Researcher: The target is the Death on curing protein from Trinickia.

Target sequence: MGINNLQDVFEIAGMYAEAIARGHAFSDANKRTALVSALTYLLLENFMVARSAALEEIMVDVAERRLNYLDVANVFSTLAVPLDKLLEKG

Starting nanobody, numbered sequentially along the chain: QVQLVESGGGLVQAGDSLRVSCAGSGFSFRRNVMGWFRQAPGKEREFVASIIVPAILEYADSVRGRFTISRDNAESMMYLQMNSLKPEDTAVYYCAAKRKKHDSLEYFANYAYWGQGTQVTVSS

The predicted pose of the binder on its target:
């Protein structure tokens, strides 16, 4: 049996988004920073997730503890498009 | 082992409402995208609705505005509230769970786990 605790890039992105969105300083800037940071991390890992109003709403839900990093990971992993696949489609 | 069990189907009249449920077990329910599909006699299985989180959900055009999908991750349950039912909604309704993939929520081949289905019959 191999190691079963390896986190995938989407869980890592979710953890970044959660940590930043729940930071001590309250502001809409924290929520936008959380989203941009997570999407930038995914892009560096060769996954593109388009910004949207729904994703911003999700950051509010994370900041208010209605959603956690696993919910965010599930969203990101479903919406992400590998950059290689985008290049194939032209 | 993964199990998805639908319940709540039955016979109703046009215009009625019905709520079908899906109980998940044997996997991390919260980590999966969940969906409802249906198959009418003589037709192919078609997409009904899917949900990741309350803010990200999809509906087939034929049910938008009449059906509401929801989930309760603490109880590992998914629900489909079906209002203003029509005879063309008659079908076996299937609960499905999607593997983490970078793929469409509406395409049934992207879903890895399926329930046995529950029959919904809407008489005119």
């Amino acid at each position: 049996m191999g190691i079963n605790n390896l986190q995938d890039v989407f869980e890592i992105a979710g953890m970044y988004a959660e940590a930043i969105a729940r930071g001590h300083a309250f502001s809409d800037a924290n929520k936008r920073t959380a989203l941009v940071s997570a999407l930038t991390y995914l892009l560096l890992e060769n996954f593109m997730v388009a910004r949207s109003a729904a994703l911003e709403e999700i950051m509010v839900d994370v900041a208010e503890r209605r959603l956690n990093y696993l919910d965010v990971a599930n969203v990101f992993s479903t919406l992400a498009v590998p950059l290689d696949k985008l290049l194939e489609k032209g | 082992q993964v199990q998805l069990v639908e319940s709540g189907g039955g016979l109703v009249q046009a215009g009625d409402s019905l709520r079908v449920s899906c109980a998940g077990s044997g996997f991390s329910f919260r980590r999966n995208v969940m969906g409802w599909f249906r198959q009418a006699p003589g037709k192919e299985r078609e997409f009904v609705a899917s949900i990741i989180v309350p803010a990200i959900l999809e509906y087939a055009d034929s049910v938008r505005g009449r059906f509401t999908i929801s989930r309760d991750n603490a109880e590992s349950m998914m629900y489909l509230q079906m209002n203003s039912l029509k005879p063309e909604d008659t079908a076996v309704y299937y609960c499905a769970a999607k593997r983490k993939k970078h793929d469409s929520l509406e395409y049934f081949a992207n879903y890895a786990y399926w329930g046995q289905g529950t029959q919904v019959t809407v008489s005119s």

Modeller: Every structure and effect on binding described here is computed rather than measured.

Researcher: What happens with Val53Thr, Lys100Leu and His102Ile together in the nanobody?

Modeller: The mutant scores below the parent sequence. In the parent, Val53 in CDR2 meets the target's Ile58, Leu67 and Val75. In CDR3, Lys100 forms a salt bridge with target Glu11, while His102 lies against target Phe10, Phe47, Ala80 and Pro82 and hydrogen-bonds to the Ser77 backbone. The mutant has no reliable placement, and no single replacement can be blamed.

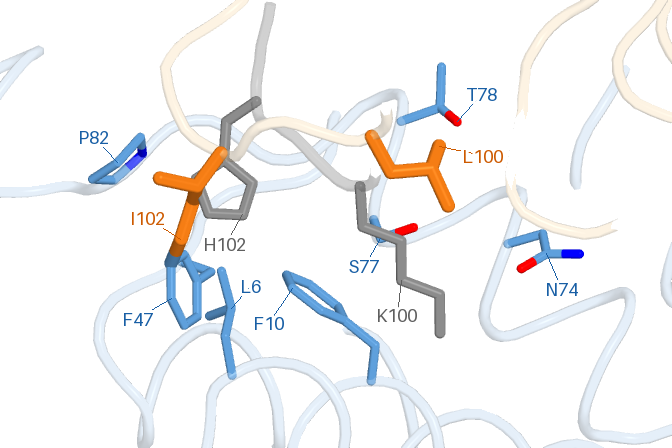
His102Ile and Lys100Leu near target Phe10, Phe47 and Ser77, with old side chains gray, new ones orange and target residues blue. In every panel, a dashed line is a polar contact in that particular model; only those that persist from model to model count as bonds in the text.

Researcher: And Val53Ile alone?

Modeller: Predicted binding is reduced. The mutant's position is uncertain, but isoleucine keeps valine's hydrophobic, branched character and adds a carbon, so space beside target Ile58, Leu67 and Val75 may be limited.

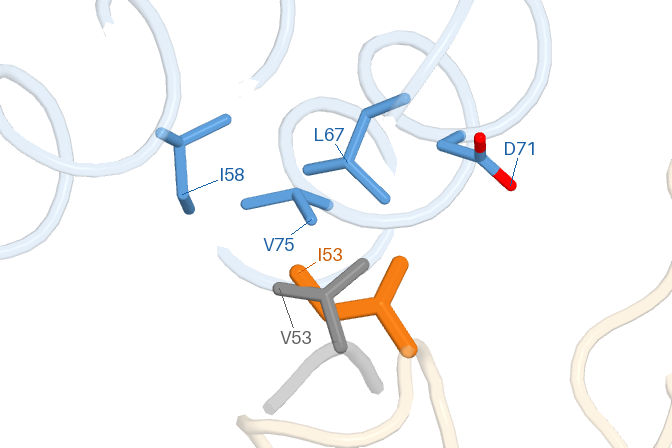
Val53Ile beside target Ile58, Leu67, Asp71 and Val75.

Researcher: What about Ile52Tyr, Val53Phe and Lys101Gln?

Modeller: That combination is predicted to bind more weakly. The parent's Ile52 rests against target Asn74, Val75 and Thr78, whereas its Lys101 only grazes the surface. Aromatic rings at 52 and 53 could crowd the target's helices, though there is no dependable complex to confirm it.

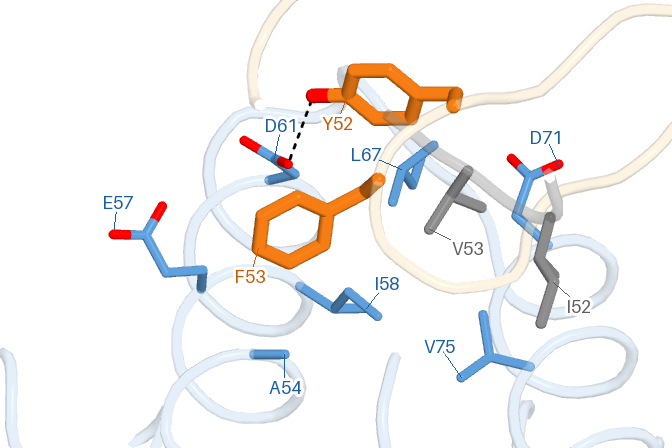
Val53Phe and Ile52Tyr near target Ile58, Leu67 and Val75.

Researcher: How does His102Gly fare?

Modeller: It scores below the parent sequence. Glycine has no side chain to offer target Phe10, Phe47, Ala80 and Pro82, and it may loosen the loop. Both explanations are inferences, since the binding geometry is unresolved.

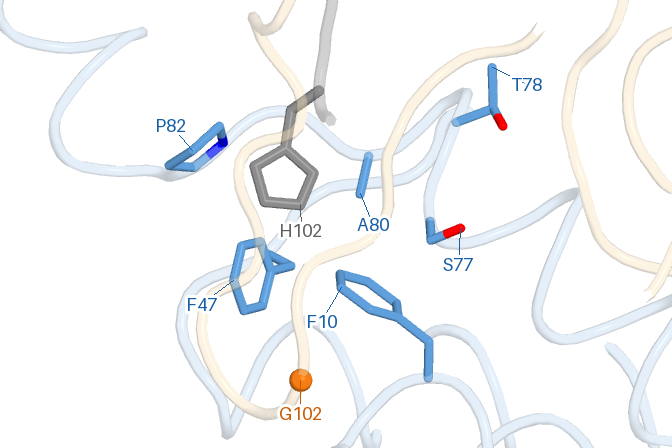
His102Gly overlaid on the parent's pose, near target Phe10, Phe47, Ala80 and Pro82.

Researcher: What does Arg31Lys do in CDR1?

Modeller: It is predicted to be tolerated, scoring about the same, and the parent sequence keeps arginine. Lysine retains the contact with target Leu70 but loses the salt bridge to Glu11. That bridge seems dispensable here, at least while the positive charge remains.

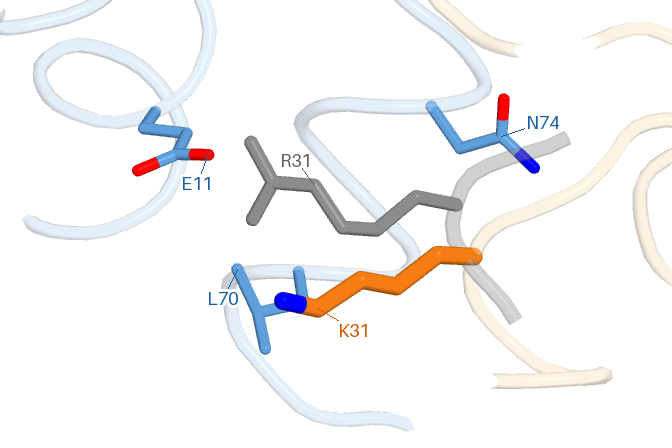
Arg31Lys with target Glu11, Leu70 and Asn74.

Researcher: And Ile52Val?

Modeller: This mutant is predicted to bind more tightly and becomes the parent sequence. The smaller valine still reaches target Asn74, Val75 and Thr78. The binder's Arg30 and Val53 gain contacts with target Asn68 and Asp71, respectively, while its Asn32 loses a backbone hydrogen bond to target Asn74 and its Val33 leaves target Thr78. Trimming the side chain may let the loops settle more comfortably.

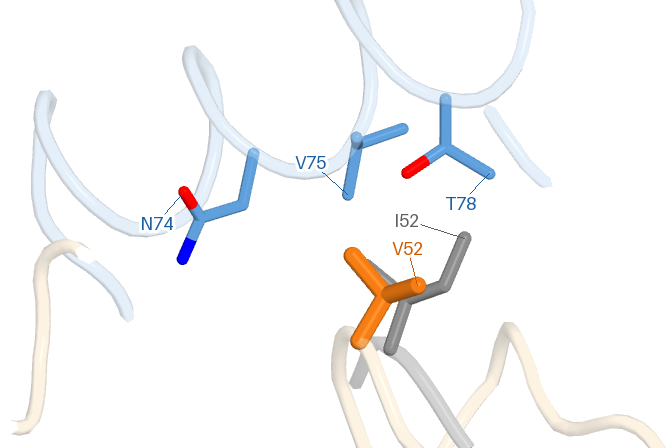
Ile52Val against target Asn74, Val75 and Thr78.

Researcher: From that parent, what does Val53Met give?

Modeller: Predicted binding is greatly reduced. Valine fits among target Ile58, Leu67, Asp71 and Val75, whereas the methionine mutant cannot be placed with confidence. As with isoleucine, extra size may be the difficulty, even though the side chain stays hydrophobic.

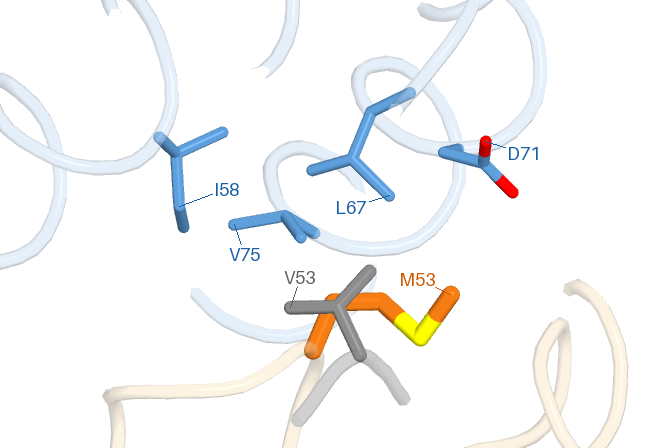
Val53Met among target Ile58, Leu67, Asp71 and Val75.

Researcher: What about His102Gly with Val52 present?

Modeller: It scores far below the parent sequence. The histidine ring covers target Phe47, Ala80 and Pro82 in this parent. Removing it again leaves the arrangement uncertain, which suggests that it helps anchor CDR3.

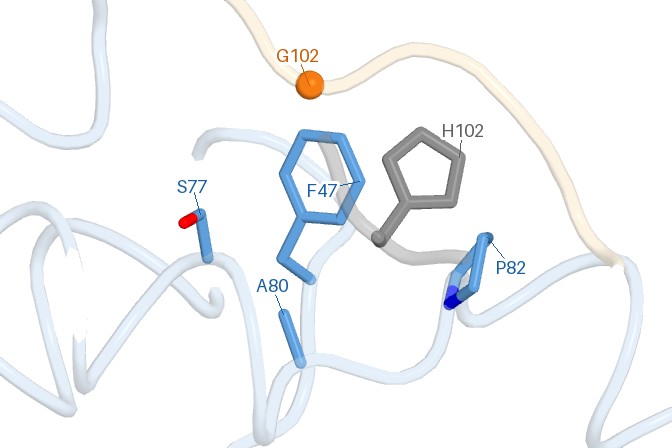
His102Gly superimposed on the parent's pose, beside target Phe47, Ala80 and Pro82.

Researcher: How does Lys100Arg compare?

Modeller: Predicted binding is greatly improved, and the replacement is carried forward. Lysine already pairs with target Glu11 and lies along Ala73, Asn74 and Ser77. Arginine preserves all this and adds a salt bridge to target Asp8, contact with Phe10, and hydrogen bonds to Asn74 and the Leu70 backbone. Binder Arg30 also picks up target Leu70. Arginine's broad guanidinium group can donate hydrogen bonds in several directions, which probably suits this cluster of acidic and polar groups.

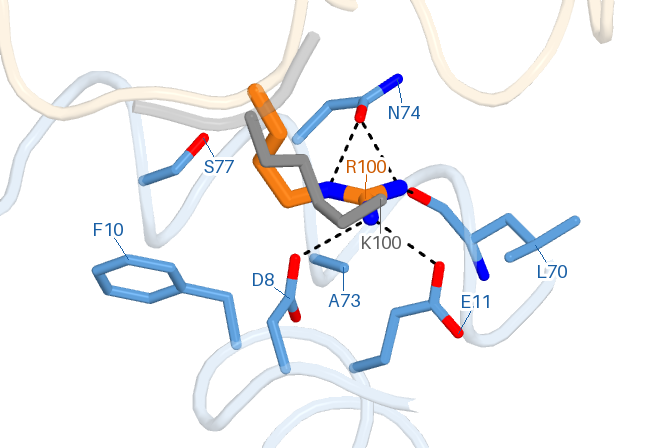
Lys100Arg with target Asp8, Phe10, Glu11, Leu70 and Asn74.

Researcher: And Ile56Leu?

Modeller: Predicted binding is essentially unchanged, so the parent sequence stays. Leucine keeps the contact with target Val75 and exchanges Ile58 for Thr78 and Leu79, apparently an even trade of largely nonpolar surface.

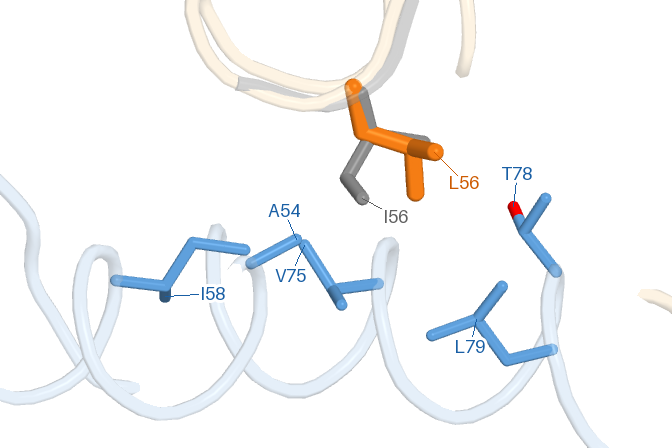
Ile56Leu near target Ile58, Val75, Thr78 and Leu79.

Researcher: What comes of Arg30Lys, Ile56Val and His102Tyr?

Modeller: Together they are predicted to be very damaging. The parent's Arg30 forms a salt bridge with target Asp71, touches Asn68 and Leu70, and hydrogen-bonds through its backbone to Asn74. The replacements reshape that charged group, shorten the side chain facing target Ile58 and Val75, and enlarge the ring facing Phe47. The resulting structure is unreliable, and their effects cannot be separated.

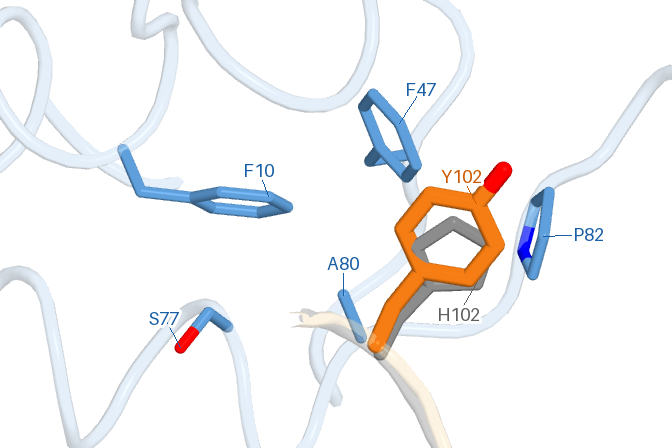
His102Tyr beside target Phe10, Phe47, Ala80 and Pro82.

Researcher: And Ala55Asn, Ile56Leu and Lys101His?

Modeller: This mutant scores above the parent sequence and takes its place. Alanine at 55 contacts target Ile58, while asparagine only brushes Ile58 and Asp61. Leu56 again meets target Val75, Thr78 and Leu79. His101, like the lysine, skims target Ser77 and Thr78, and binder Arg100 loses target Phe10. Leucine alone is neutral, so the other replacements probably contribute, but the contacts do not explain how.

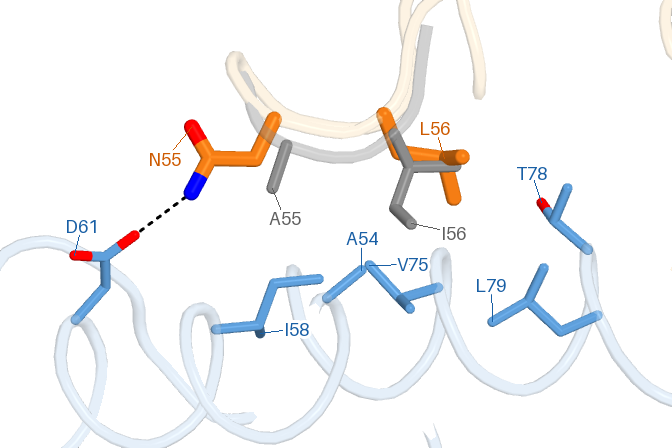
Ile56Leu and Ala55Asn near target Ile58, Asp61, Val75 and Leu79.

Researcher: What is the effect of Leu105Phe?

Modeller: The mutant is predicted to bind much more weakly. Either side chain touches target Thr78, but with phenylalanine, binder Arg30 loses target Leu70, and binder Arg100 loses its hydrogen bond to that residue's backbone while regaining target Phe10. The bulkier ring may disturb the wider fit, although these modest shifts do not clearly explain so large a drop.

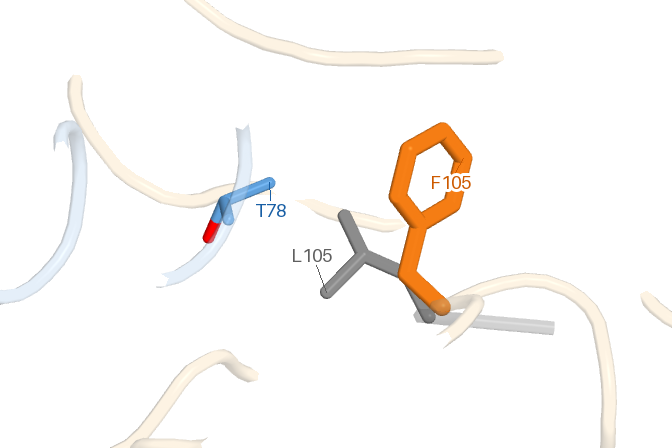
Leu105Phe next to target Thr78.

Researcher: What about Arg100Val?

Modeller: It scores far below the parent sequence. The salt bridges to target Asp8 and Glu11 vanish, along with the hydrogen bonds to Leu70 and Asn74. The nanobody shifts, leaving valine against target Asn74 with a backbone hydrogen bond to Ser77. A short, nonpolar side chain apparently cannot stand in for arginine's polar network.

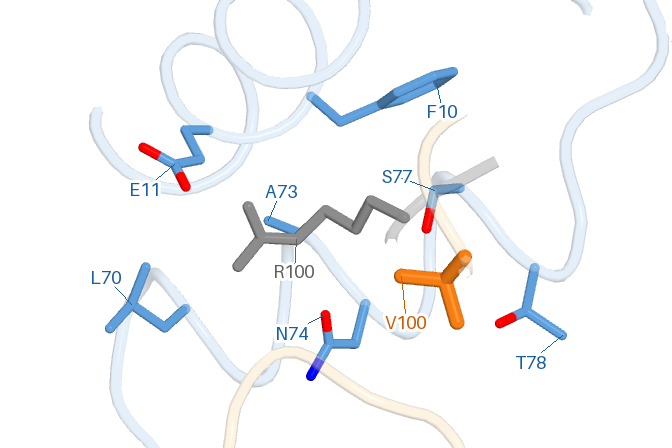
Arg100Val with target Glu11, Leu70, Asn74 and Ser77.

Researcher: And His102Leu?

Modeller: Predicted binding is sharply reduced. Leucine keeps the contacts with target Phe47, Ala80 and Pro82 and even adds Phe10, but binder Arg100 loses its salt bridge to target Asp8. Histidine's flat, polar ring may position CDR3 in a way that hydrophobic contact alone does not.

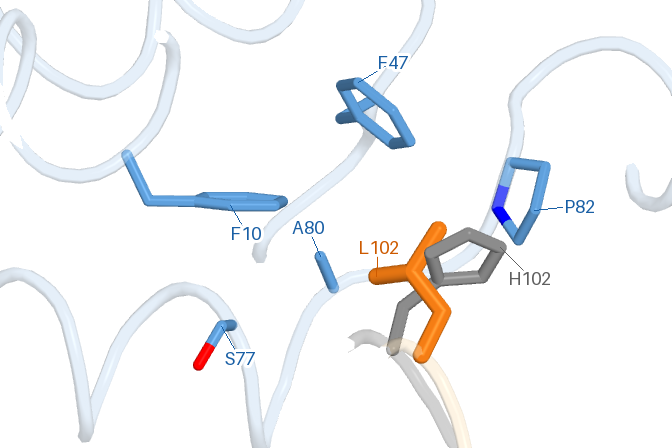
His102Leu among target Phe10, Phe47, Ala80 and Pro82.

Researcher: How does Arg31Asn do?

Modeller: It is predicted to be damaging. Asparagine stays against target Leu70 but loses Glu11. Binder Arg30 also loses target Leu70, and binder Arg100 gives up its hydrogen bond to that backbone and its packing against target Asn74, while gaining Phe10. Since lysine is tolerated without the bridge in an earlier parent, charge or length may matter more than the bridge itself.

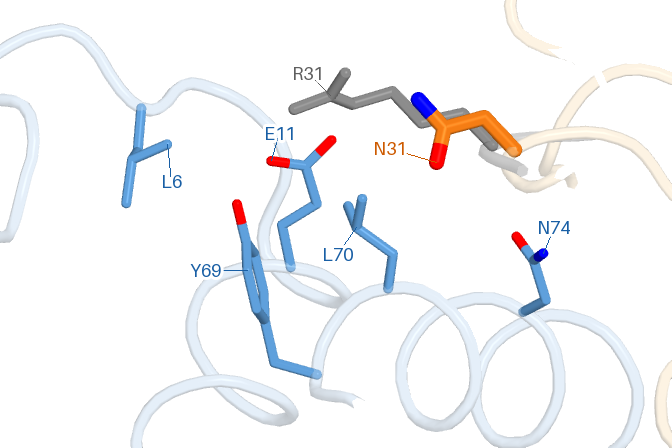
Arg31Asn near target Glu11, Leu70 and Asn74.

Researcher: And Arg31Ile?

Modeller: That mutant scores far below the parent sequence. Isoleucine likewise keeps target Leu70 and loses Glu11, and binder Arg100 again loses its hydrogen bond to target Leu70. New contacts from binder Arg30 to target Asn68 and Asp71, and from binder Arg100 to target Phe10, do not compensate. A branched, nonpolar group may be especially unsuited to the neighbouring glutamate.

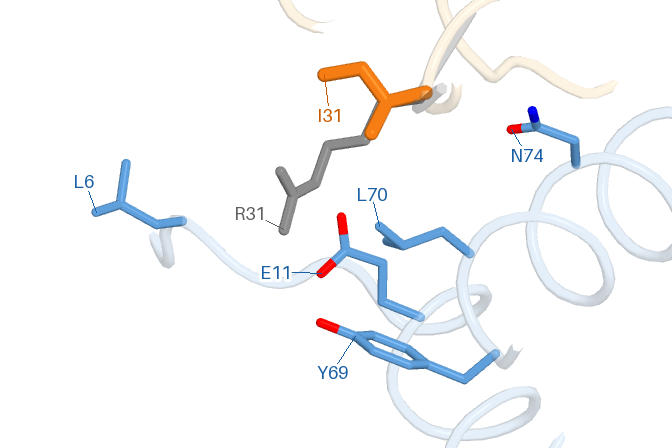
Arg31Ile near target Glu11, Tyr69 and Leu70.

Researcher: What do Leu56Thr, His101Tyr and Leu105Ser do together?

Modeller: They greatly reduce predicted binding. The parent's leucines cover target Val75, Thr78 and Leu79 between them, while its His101 is peripheral. Smaller, polar side chains may sacrifice that cover, but no trustworthy placement emerges, and the tyrosine could also contribute.

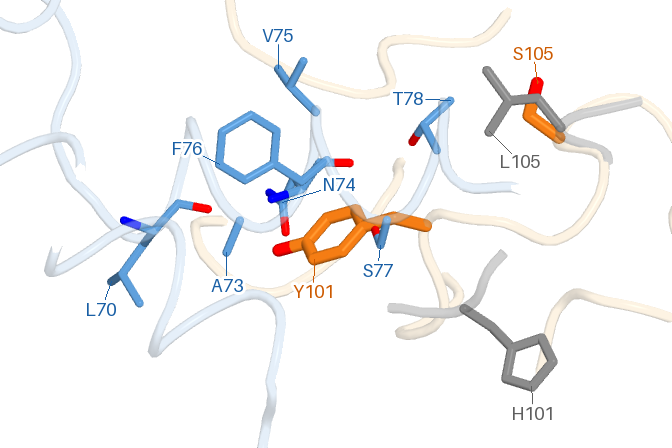
His101Tyr and Leu105Ser overlaid on the parent's pose, near target Ser77 and Thr78.

Researcher: And Pro54Asp, Asn55Gly and His102Gly?

Modeller: This mutant is predicted to bind far more weakly. The parent's Pro54 lightly touches target Leu67, and its Asn55 is similarly marginal. Losing the ring against target Phe47, Ala80 and Pro82 could be enough, given His102Gly alone, though a more flexible CDR2 may add to the cost. The mutant's geometry is too uncertain to tell.

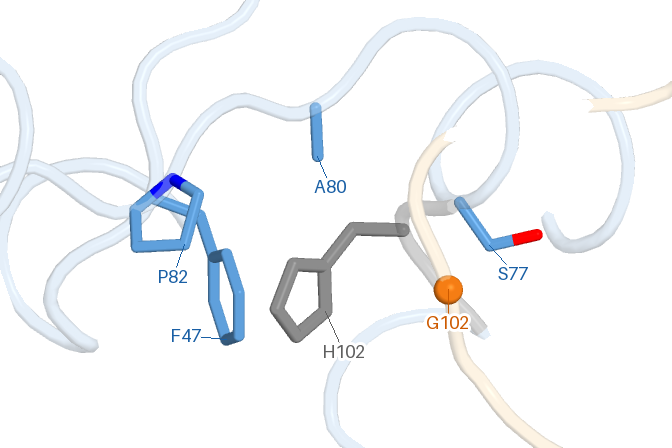
His102Gly laid onto the parent's pose, with target Phe47, Ser77, Ala80 and Pro82.

Researcher: Which design scores best overall?

Modeller: The one carrying Ile52Val, Ala55Asn, Ile56Leu, Lys100Arg and Lys101His. It scores far above the starting nanobody, and its interface is predicted with moderate confidence.

Its sequence is: QVQLVESGGGLVQAGDSLRVSCAGSGFSFRRNVMGWFRQAPGKEREFVASIVVPNLLEYADSVRGRFTISRDNAESMMYLQMNSLKPEDTAVYYCAAKRRHHDSLEYFANYAYWGQGTQVTVSS

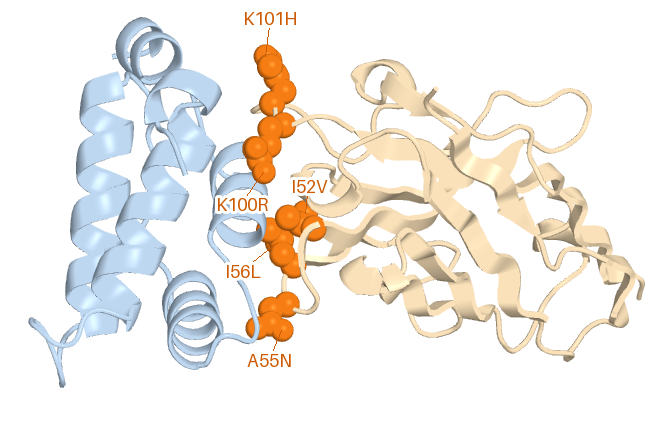
The whole final complex, with the target pale blue, the binder pale orange and side chains that differ from the start as orange spheres.

Researcher: What does this target want from a binder?

Modeller: The predictions favor positive charge facing its acidic residues. Arginine at binder position 100 is the clearest case, bridging target Asp8 and Glu11 and hydrogen-bonding to Asn74 and the Leu70 backbone. Position 31 suits a long, basic side chain. Binder Arg30 pairs with target Asp71, though no mutant isolates its contribution.

Against the target's helices, they favor aliphatic side chains of closely matched size: valine at binder positions 52 and 53, leucine or isoleucine at 56, and leucine at 105. Histidine is preferred at 102, facing target Phe47, Ala80 and Pro82. The binder's Asn55 and His101 sit at the margin, and their separate value is unknown.

The replacements to avoid, on these predictions, are larger side chains at 53, phenylalanine at 105, shorter uncharged residues at 31 or 100, and glycine or leucine at 102. Extra hydrophobic contact appears to be a poor trade when it disturbs the polar network around the binder's Arg100.